Mutating a minibinder against a NIPSNAP domain-containing protein

The target was a NIPSNAP domain-containing protein from Pseudomonadota.

Target sequence: MNHYLIELYTPNAVWQALPIQERQQYLADVGAAMGGLSNLGVELLTLTEIDTAVDQSSHHRFMGIWRFPNQQARDALLTGIQASGWYDYFDHVNAAGTEGDFQQHLDALAKF

Starting binder: MKKKKLSKKELEKAKKKLEELVEKIDAMIFFNFIMAYLAGVEYEGPGADSPDVKELMEIIEEIEVEDILDMFAAGARSYFRRKSR

The two are predicted to dock like this:
Amino acid sequence: MNHYLIELYTPNAVWQALPIQERQQYLADVGAAMGGLSNLGVELLTLTEIDTAVDQSSHHRFMGIWRFPNQQARDALLTGIQASGWYDYFDHVNAAGTEGDFQQHLDALAKF
Amino acid sequence: MKKKKLSKKELEKAKKKLEELVEKIDAMIFFNFIMAYLAGVEYEGPGADSPDVKELMEIIEEIEVEDILDMFAAGARSYFRRKSR
């Protein structure tokens, strides 16, 4: 069953206080750690800056969208993100879910 | 259920061996191996035929997912702290 993760994040003051070279090195290390994920069925659907001109836009500046073959792969990525120190540098929120069904979704909203 | 239940002593021995392998195996290889294992796919990346990675393949099945995630987190934390020096 596919699992999805949406990330919204904004660099914080701790990140912005780092020298540029250190920021670049940390991001290179993150990129190297991510290099084999597609071979494992972990799909990075997008990493992008948020279009802030969109109505009801998030206050965050960046987003990522991921798809996973199972919950364990998602949990492993989340564990790695936490352990890398990411949350010390970025204000971050997660939204996680699974495969959806349109009518089941409408029914769930109606009953909320 | 694919895994046998180990005694507490056997589990601690497997965890100790895993800790030794984490120090011997390249951190990026270890991260990708653990991700492959948890995703249910065979690891086929760099070092897959090395003795250390083959030994890791043998013992990882004996360890509960919660403990695997804990060791994975510790390894990632150590790796990124080294880079900050």
């Amino acid at each position: 069953m596919n699992h999805y993760l949406i990330e919204l994040y904004t660099p914080n003051a701790v990140w912005q206080a780092l020298p540029i070279q250190e920021r670049q090195q940390y991001l290179a290390d993150v990129g190297a750690a991510m290099g084999g994920l597609s071979n494992l069925g972990v799909e990075l659907l997008t990493l992008t800056e948020i279009d802030t001109a969109v109505d009801q836009s998030s206050h965050h500046r960046f987003m990522g969208i991921w798809r996973f073959p199972n919950q364990q792969a998602r949990d492993a990525l989340l564990t790695g993100i936490q352990a890398s120190g990411w949350y010390d540098y970025f204000d971050h929120v997660n939204a996680a879910g699974t495969e959806g069904d349109f009518q089941q979704h409408l029914d769930a909203l109606a009953k909320f | 259920m694919k895994k046998k239940k180990l005694s507490k002593k056997e589990l601690e021995k497997a965890k100790k061996k895993l800790e030794e392998l984490v120090e011997k195996i390249d951190a990026m290889i270890f991260f990708n191996f653990i991700m492959a294992y948890l995703a249910g796919v065979e690891y086929e990346g760099p070092g897959a035929d090395s003795p250390d990675v083959k030994e890791l393949m043998e013992i990882i099945e004996e360890i509960e997912v919660e403990d695997i995630l804990d060791m994975f987190a510790a390894g990632a934390r150590s790796y990124f702290r080294r880079k900050s020096r």

All structures and binding outcomes here came from computed models of the complex, not from measurements.

The first design changed binder Phe80 to Asn in helix 4, and the predicted binding call was a loss. Neither it nor the start could be placed reliably on the target, so contacts could not explain the drop. The start remained the current lead.

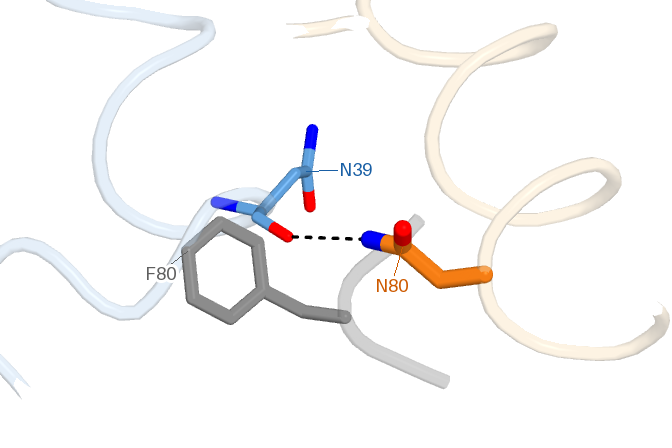
Phe80 to Asn near target Asn39, with the old binder laid onto the new pose, the old side chain gray, the new one orange and target residues blue. Each close-up shows one of several predicted models, with close polar atoms joined by dashes; the description keeps to bonds found in a majority of the models.

Phe72 to Ser plus Phe80 to Gln, both in helix 4, was predicted to bind more weakly than the current lead. Polar groups replaced both aromatic rings, but the docking stayed uncertain and neither mutation could be singled out.

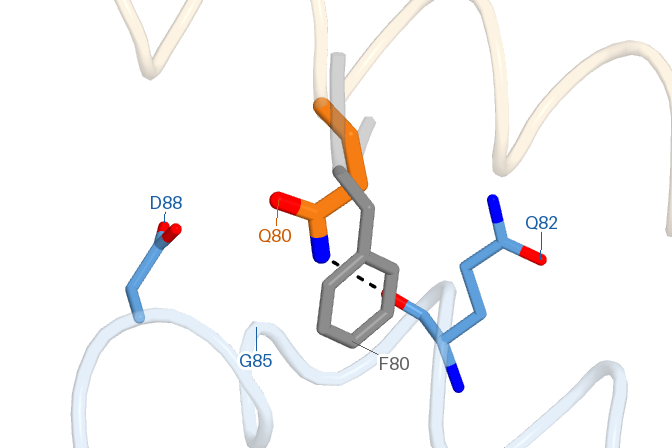
Phe80 to Gln near target Gln82, Gly85 and Asp88, with the old binder laid onto the new pose.

Leu18 to Gly with Phe72 to Gln appeared to improve predicted binding greatly. The binder now had a credible pose, in which its Gln72 lay against target Ala76 and hydrogen-bonded to that residue's backbone, something a phenyl ring cannot do. Gly18, in helix 1, made no consistent target contact. The glutamine offered the more visible explanation, but the mutations were not separated. Both were carried into the current lead.

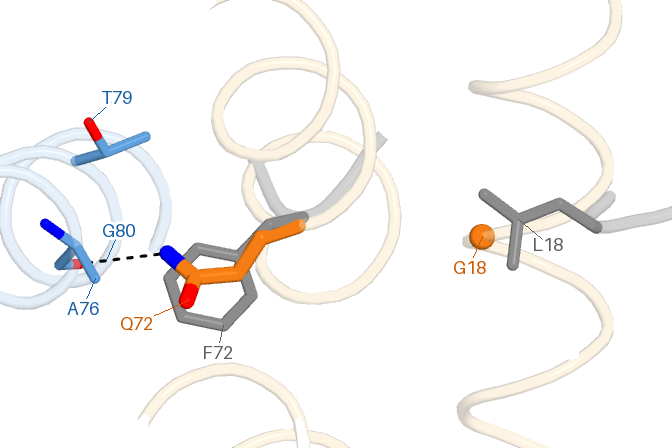
Phe72 to Gln and Leu18 to Gly, with target Ala76, Thr79 and Gly80.

For Ala76 to Val with Phe80 to Tyr, both in helix 4, the computed call was a loss. Binder Ala76 had grazed target Gly80 and Ala83, while Phe80 had rested on Tyr26, Asp29, Val30, Ala33 and Ser84. The pose shifted: Val76 met target Thr79, Gln82 and Ala83, and Tyr80 hydrogen-bonded to the backbone of Gln82 and Ala83. The new bonds apparently did not make up for the old packing.

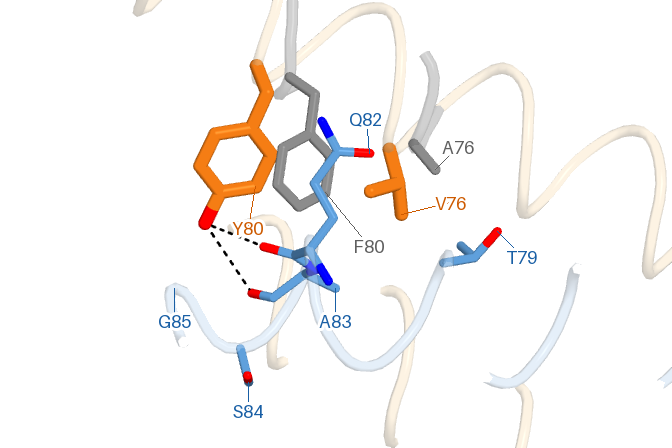
Phe80 to Tyr and Ala76 to Val near target Thr79, Gln82 and Ala83, with the old binder laid onto the new pose.

Ala36 to Pro plus Tyr37 to Leu, in helix 2, was modelled as far weaker than the current lead. Binder Ala36 had touched target Leu40, Tyr37 had no regular partner, and the mutant had no dependable pose. Proline lacks the backbone NH that a helix uses for hydrogen bonding, making it the likelier culprit, though it was not tested alone.

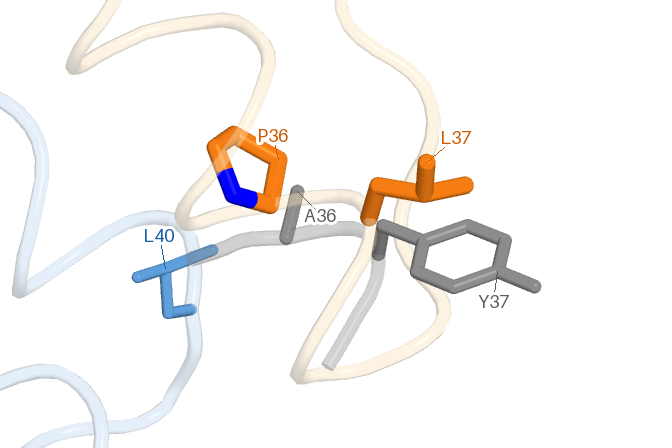
Ala36 to Pro and Tyr37 to Leu, with target Leu40.

Val65 to Asn with Ala76 to Phe, in helix 4, appeared to impair predicted binding severely. Asn65 gave up the valine's contact with target Gln72, while Phe76 reached target Ala33, Gly80 and Ala83. Binder Met28 moved from target Gly35 to Ala33, and binder Asn32 lost both its hydrogen bond to the Gly35 backbone and its contact with Leu40. New links from binder Phe31 to target Leu37 and from Tyr79 to Asp29 evidently did not compensate.

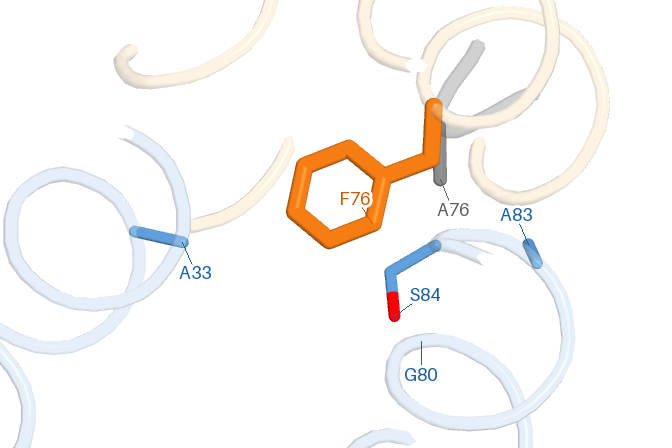
Ala76 to Phe, with target Ala33, Gly80, Ala83 and Ser84.

The predicted call for Met28 to Glu, in helix 2, was a gain. Methionine had touched target Ala32 and Gly35, whereas glutamate kept only Gly35, so the contacts did not explain the improvement. A charged side chain may simply suit a partly exposed position better. Glu28 joined the current lead.

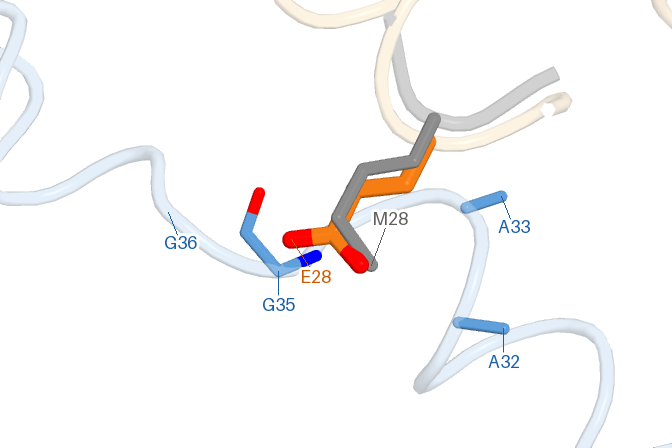
Met28 to Glu, with target Ala32, Ala33, Gly35 and Gly36.

Against the current lead, Ala39 to Tyr plus Tyr79 to Val was predicted to be far weaker. Binder Ala39, in helix 2, had brushed target Leu40, Pro69, Asn70 and Ala73, and Tyr79, in helix 4, had leaned on target Asp29. The mutant no longer docked convincingly, perhaps from crowding at 39, lost packing at 79, or both.

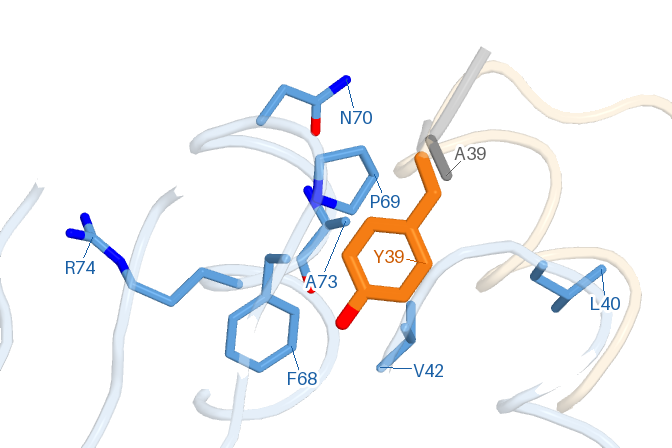
Ala39 to Tyr near target Leu40, Pro69, Asn70 and Ala73, with the variant laid onto the earlier design's pose.

Met35 to Leu, in helix 2, appeared to impair binding in the model. Methionine had nestled among target Leu37, Leu40, Val42, Ala73, Ala76 and Leu77. Leucine no longer reached Ala76 or Leu77, and binder Ala36 and Tyr79 lost their packing against target Leu40 and Asp29, respectively. Both residues are hydrophobic, so this patch probably favored methionine's longer, unbranched shape.

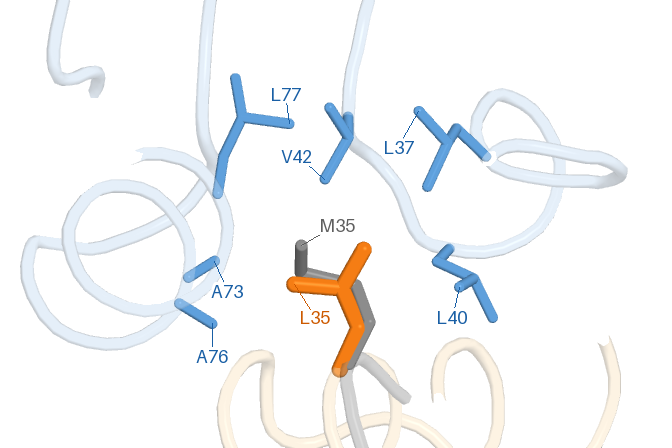
Met35 to Leu, with target Leu37, Leu40, Val42, Ala73, Ala76 and Leu77.

For Ala76 to Lys, the computed call was a large loss. The binder's alanine had sat against target Ala83, and with lysine no trustworthy pose emerged. Helix 4 likely passed too close to the target here for a long, charged side chain, which also fitted the losses in the designs carrying Val or Phe at this position.

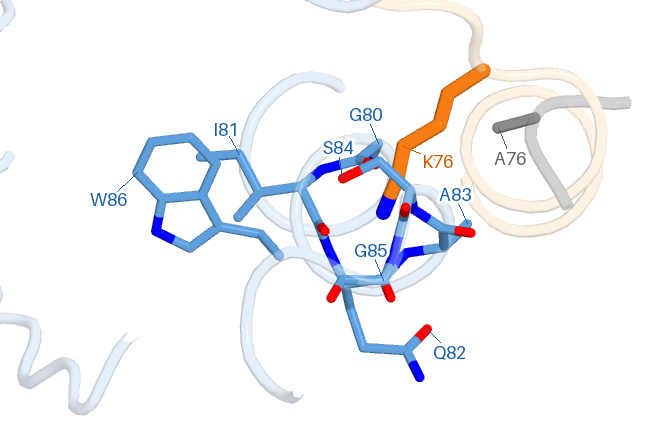
Ala76 to Lys near target Gly80, Ala83 and Ser84, with the variant laid onto the earlier design's pose.

Phe31 to Gln plus Phe80 to Arg came out far weaker than the current lead in the prediction. Binder Phe31, in helix 2, had covered target Ala33, and Phe80 had contacted Tyr26, Asp29, Val30 and Ser84. The binder's placement became uncertain, plausibly because both helices lost a nonpolar packing surface at once.

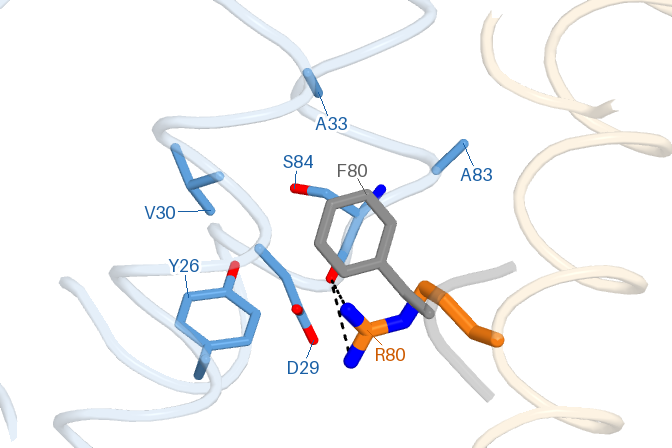
Phe80 to Arg, with target Tyr26, Asp29, Val30 and Ser84.

Leu38 to Ser with Gln72 to Val appeared to impair modelled binding greatly. In helix 2, Ser38 kept the leucine's backbone hydrogen bond to target Asn70 and its contact with target Gln72, and added Ala73. Binder Val72, short and nonpolar, lost both the hydrogen bond and the packing with target Ala76. That suggested the glutamine mattered, although shrinking Leu38 could also have contributed.

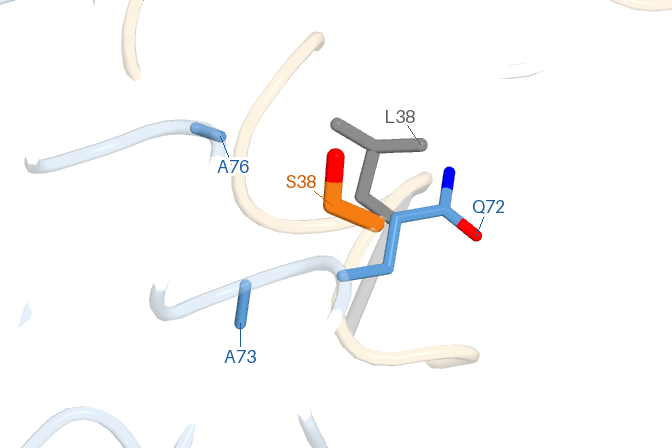
Leu38 to Ser, with target Gln72, Ala73 and Ala76.

The predicted call for Met35 to Tyr was a large loss. Tyrosine still met target Leu37, Ala76 and Leu77 but gave up Leu40, Val42 and Ala73. A rigid ring with a polar tip presumably could not follow this hydrophobic surface as flexible methionine had.

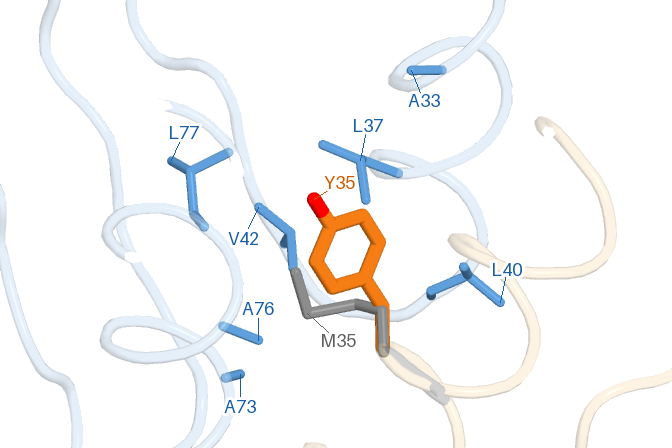
Met35 to Tyr, with target Leu37, Leu40, Val42, Ala73, Ala76 and Leu77.

Phe31 to Tyr plus Ala76 to Arg was computed to bind far more weakly than the current lead. The original residues had faced target Ala33 and Ala83, respectively, and the mutant found no reliable orientation. An alanine's methyl group offers no polar partner to a hydroxyl or a guanidinium, so either mutation could have hurt, and the Lys76 result made the arginine a reasonable suspect.

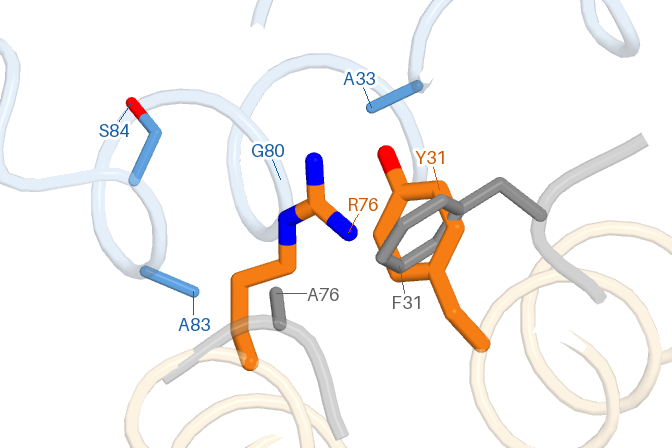
Ala76 to Arg and Phe31 to Tyr, with target Ala33, Gly80, Ala83 and Ser84.

Phe33 to Val, in helix 2, appeared to improve predicted binding. Neither side chain touched the target consistently, but binder Tyr79 gained a hydrogen bond to the backbone of target Asp29. The effect was probably indirect, perhaps through how the binder's helices settled together. Val33 was kept in the current lead.

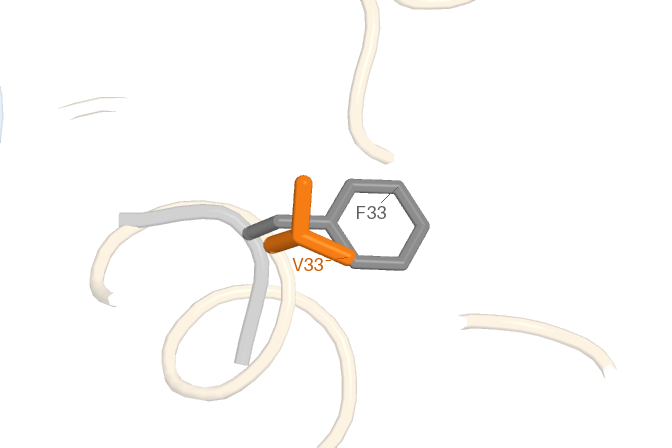
Phe33 to Val, with no target residue close enough to be drawn.

For Phe31 to Asp, the computed call was a large loss. The ring had lain over target Ala33, and with aspartate the complex was no longer well defined. This design isolated position 31 and suggested that a short, charged group, which is costly to bury, could not stand in for a broad hydrophobic one.

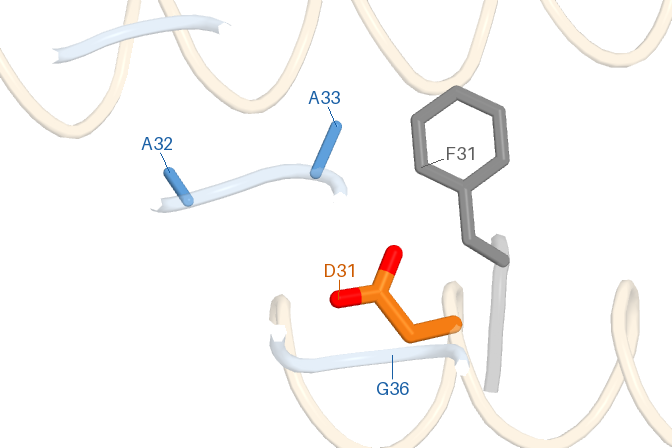
Phe31 to Asp, with target Ala32, Ala33 and Gly36.

Met35 to Tyr, now on the Val33 background, was predicted to be far weaker than the current lead. Tyrosine hydrogen-bonded to the backbone of target Ala33 and touched Gly36, Leu37 and Leu40, abandoning Val42, Ala73, Ala76 and Leu77. Binder Glu28 lost target Gly35, and Asn32 lost its Gly35 hydrogen bond and Leu40 contact, although Tyr79 gained a hydrogen bond to target Asp29. Added polar bonds seemed a poor trade for methionine's fit.

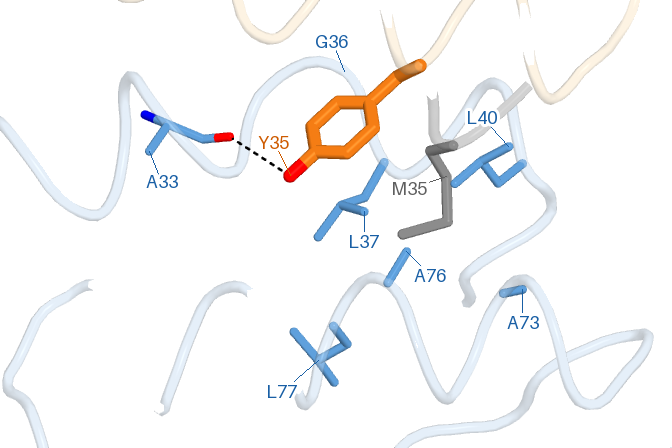
Met35 to Tyr, with target Ala33, Gly36, Leu37 and Leu40.

The best design overall carried Leu18 to Gly, Met28 to Glu, Phe33 to Val and Phe72 to Gln. It had a confidently modelled interface and was predicted to bind far better than the start.

Final binder: MKKKKLSKKELEKAKKKGEELVEKIDAEIFFNVIMAYLAGVEYEGPGADSPDVKELMEIIEEIEVEDILDMQAAGARSYFRRKSR

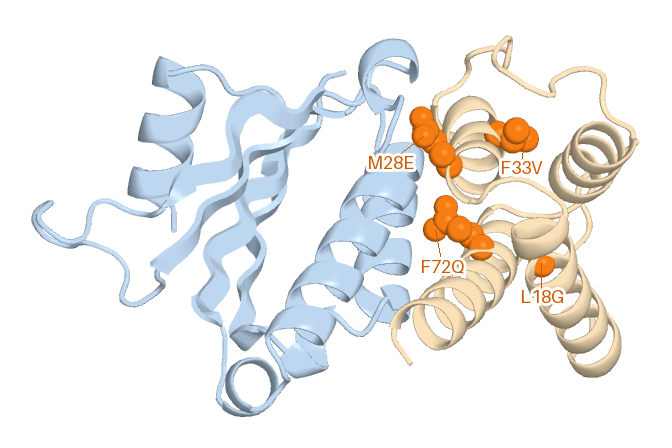
The whole final complex, with the target pale blue, the binder pale orange and the side chains that differ from the start as orange spheres.

Against this target, the predictions favored a largely hydrophobic face built from binder helices 2 and 4. On helix 2, they preferred flexible Met35 in the patch formed by target Leu37, Leu40, Val42, Ala73, Ala76 and Leu77, and the nonpolar ring of Phe31 over target Ala33. On helix 4, they preferred a small residue at 76. The case for an amide at binder 72, bonding to the target Ala76 backbone, for Tyr79 on target Asp29 and for Phe80 against target Tyr26 and Val30 rested mainly on paired mutations. Binder Asn32 and the backbone of Leu38 added hydrogen bonds to target Gly35 and Asn70, respectively, though neither position was tested alone.

The models also favored Glu over Met at binder 28 and Val over Phe at 33. They argued against Leu or Tyr at 35, Asp at 31 and Lys at 76 and, less certainly because other mutations came along, against proline at 36 and added bulk at 39 or 76. New hydrogen bonds did not improve predicted binding when they came at the cost of existing hydrophobic packing.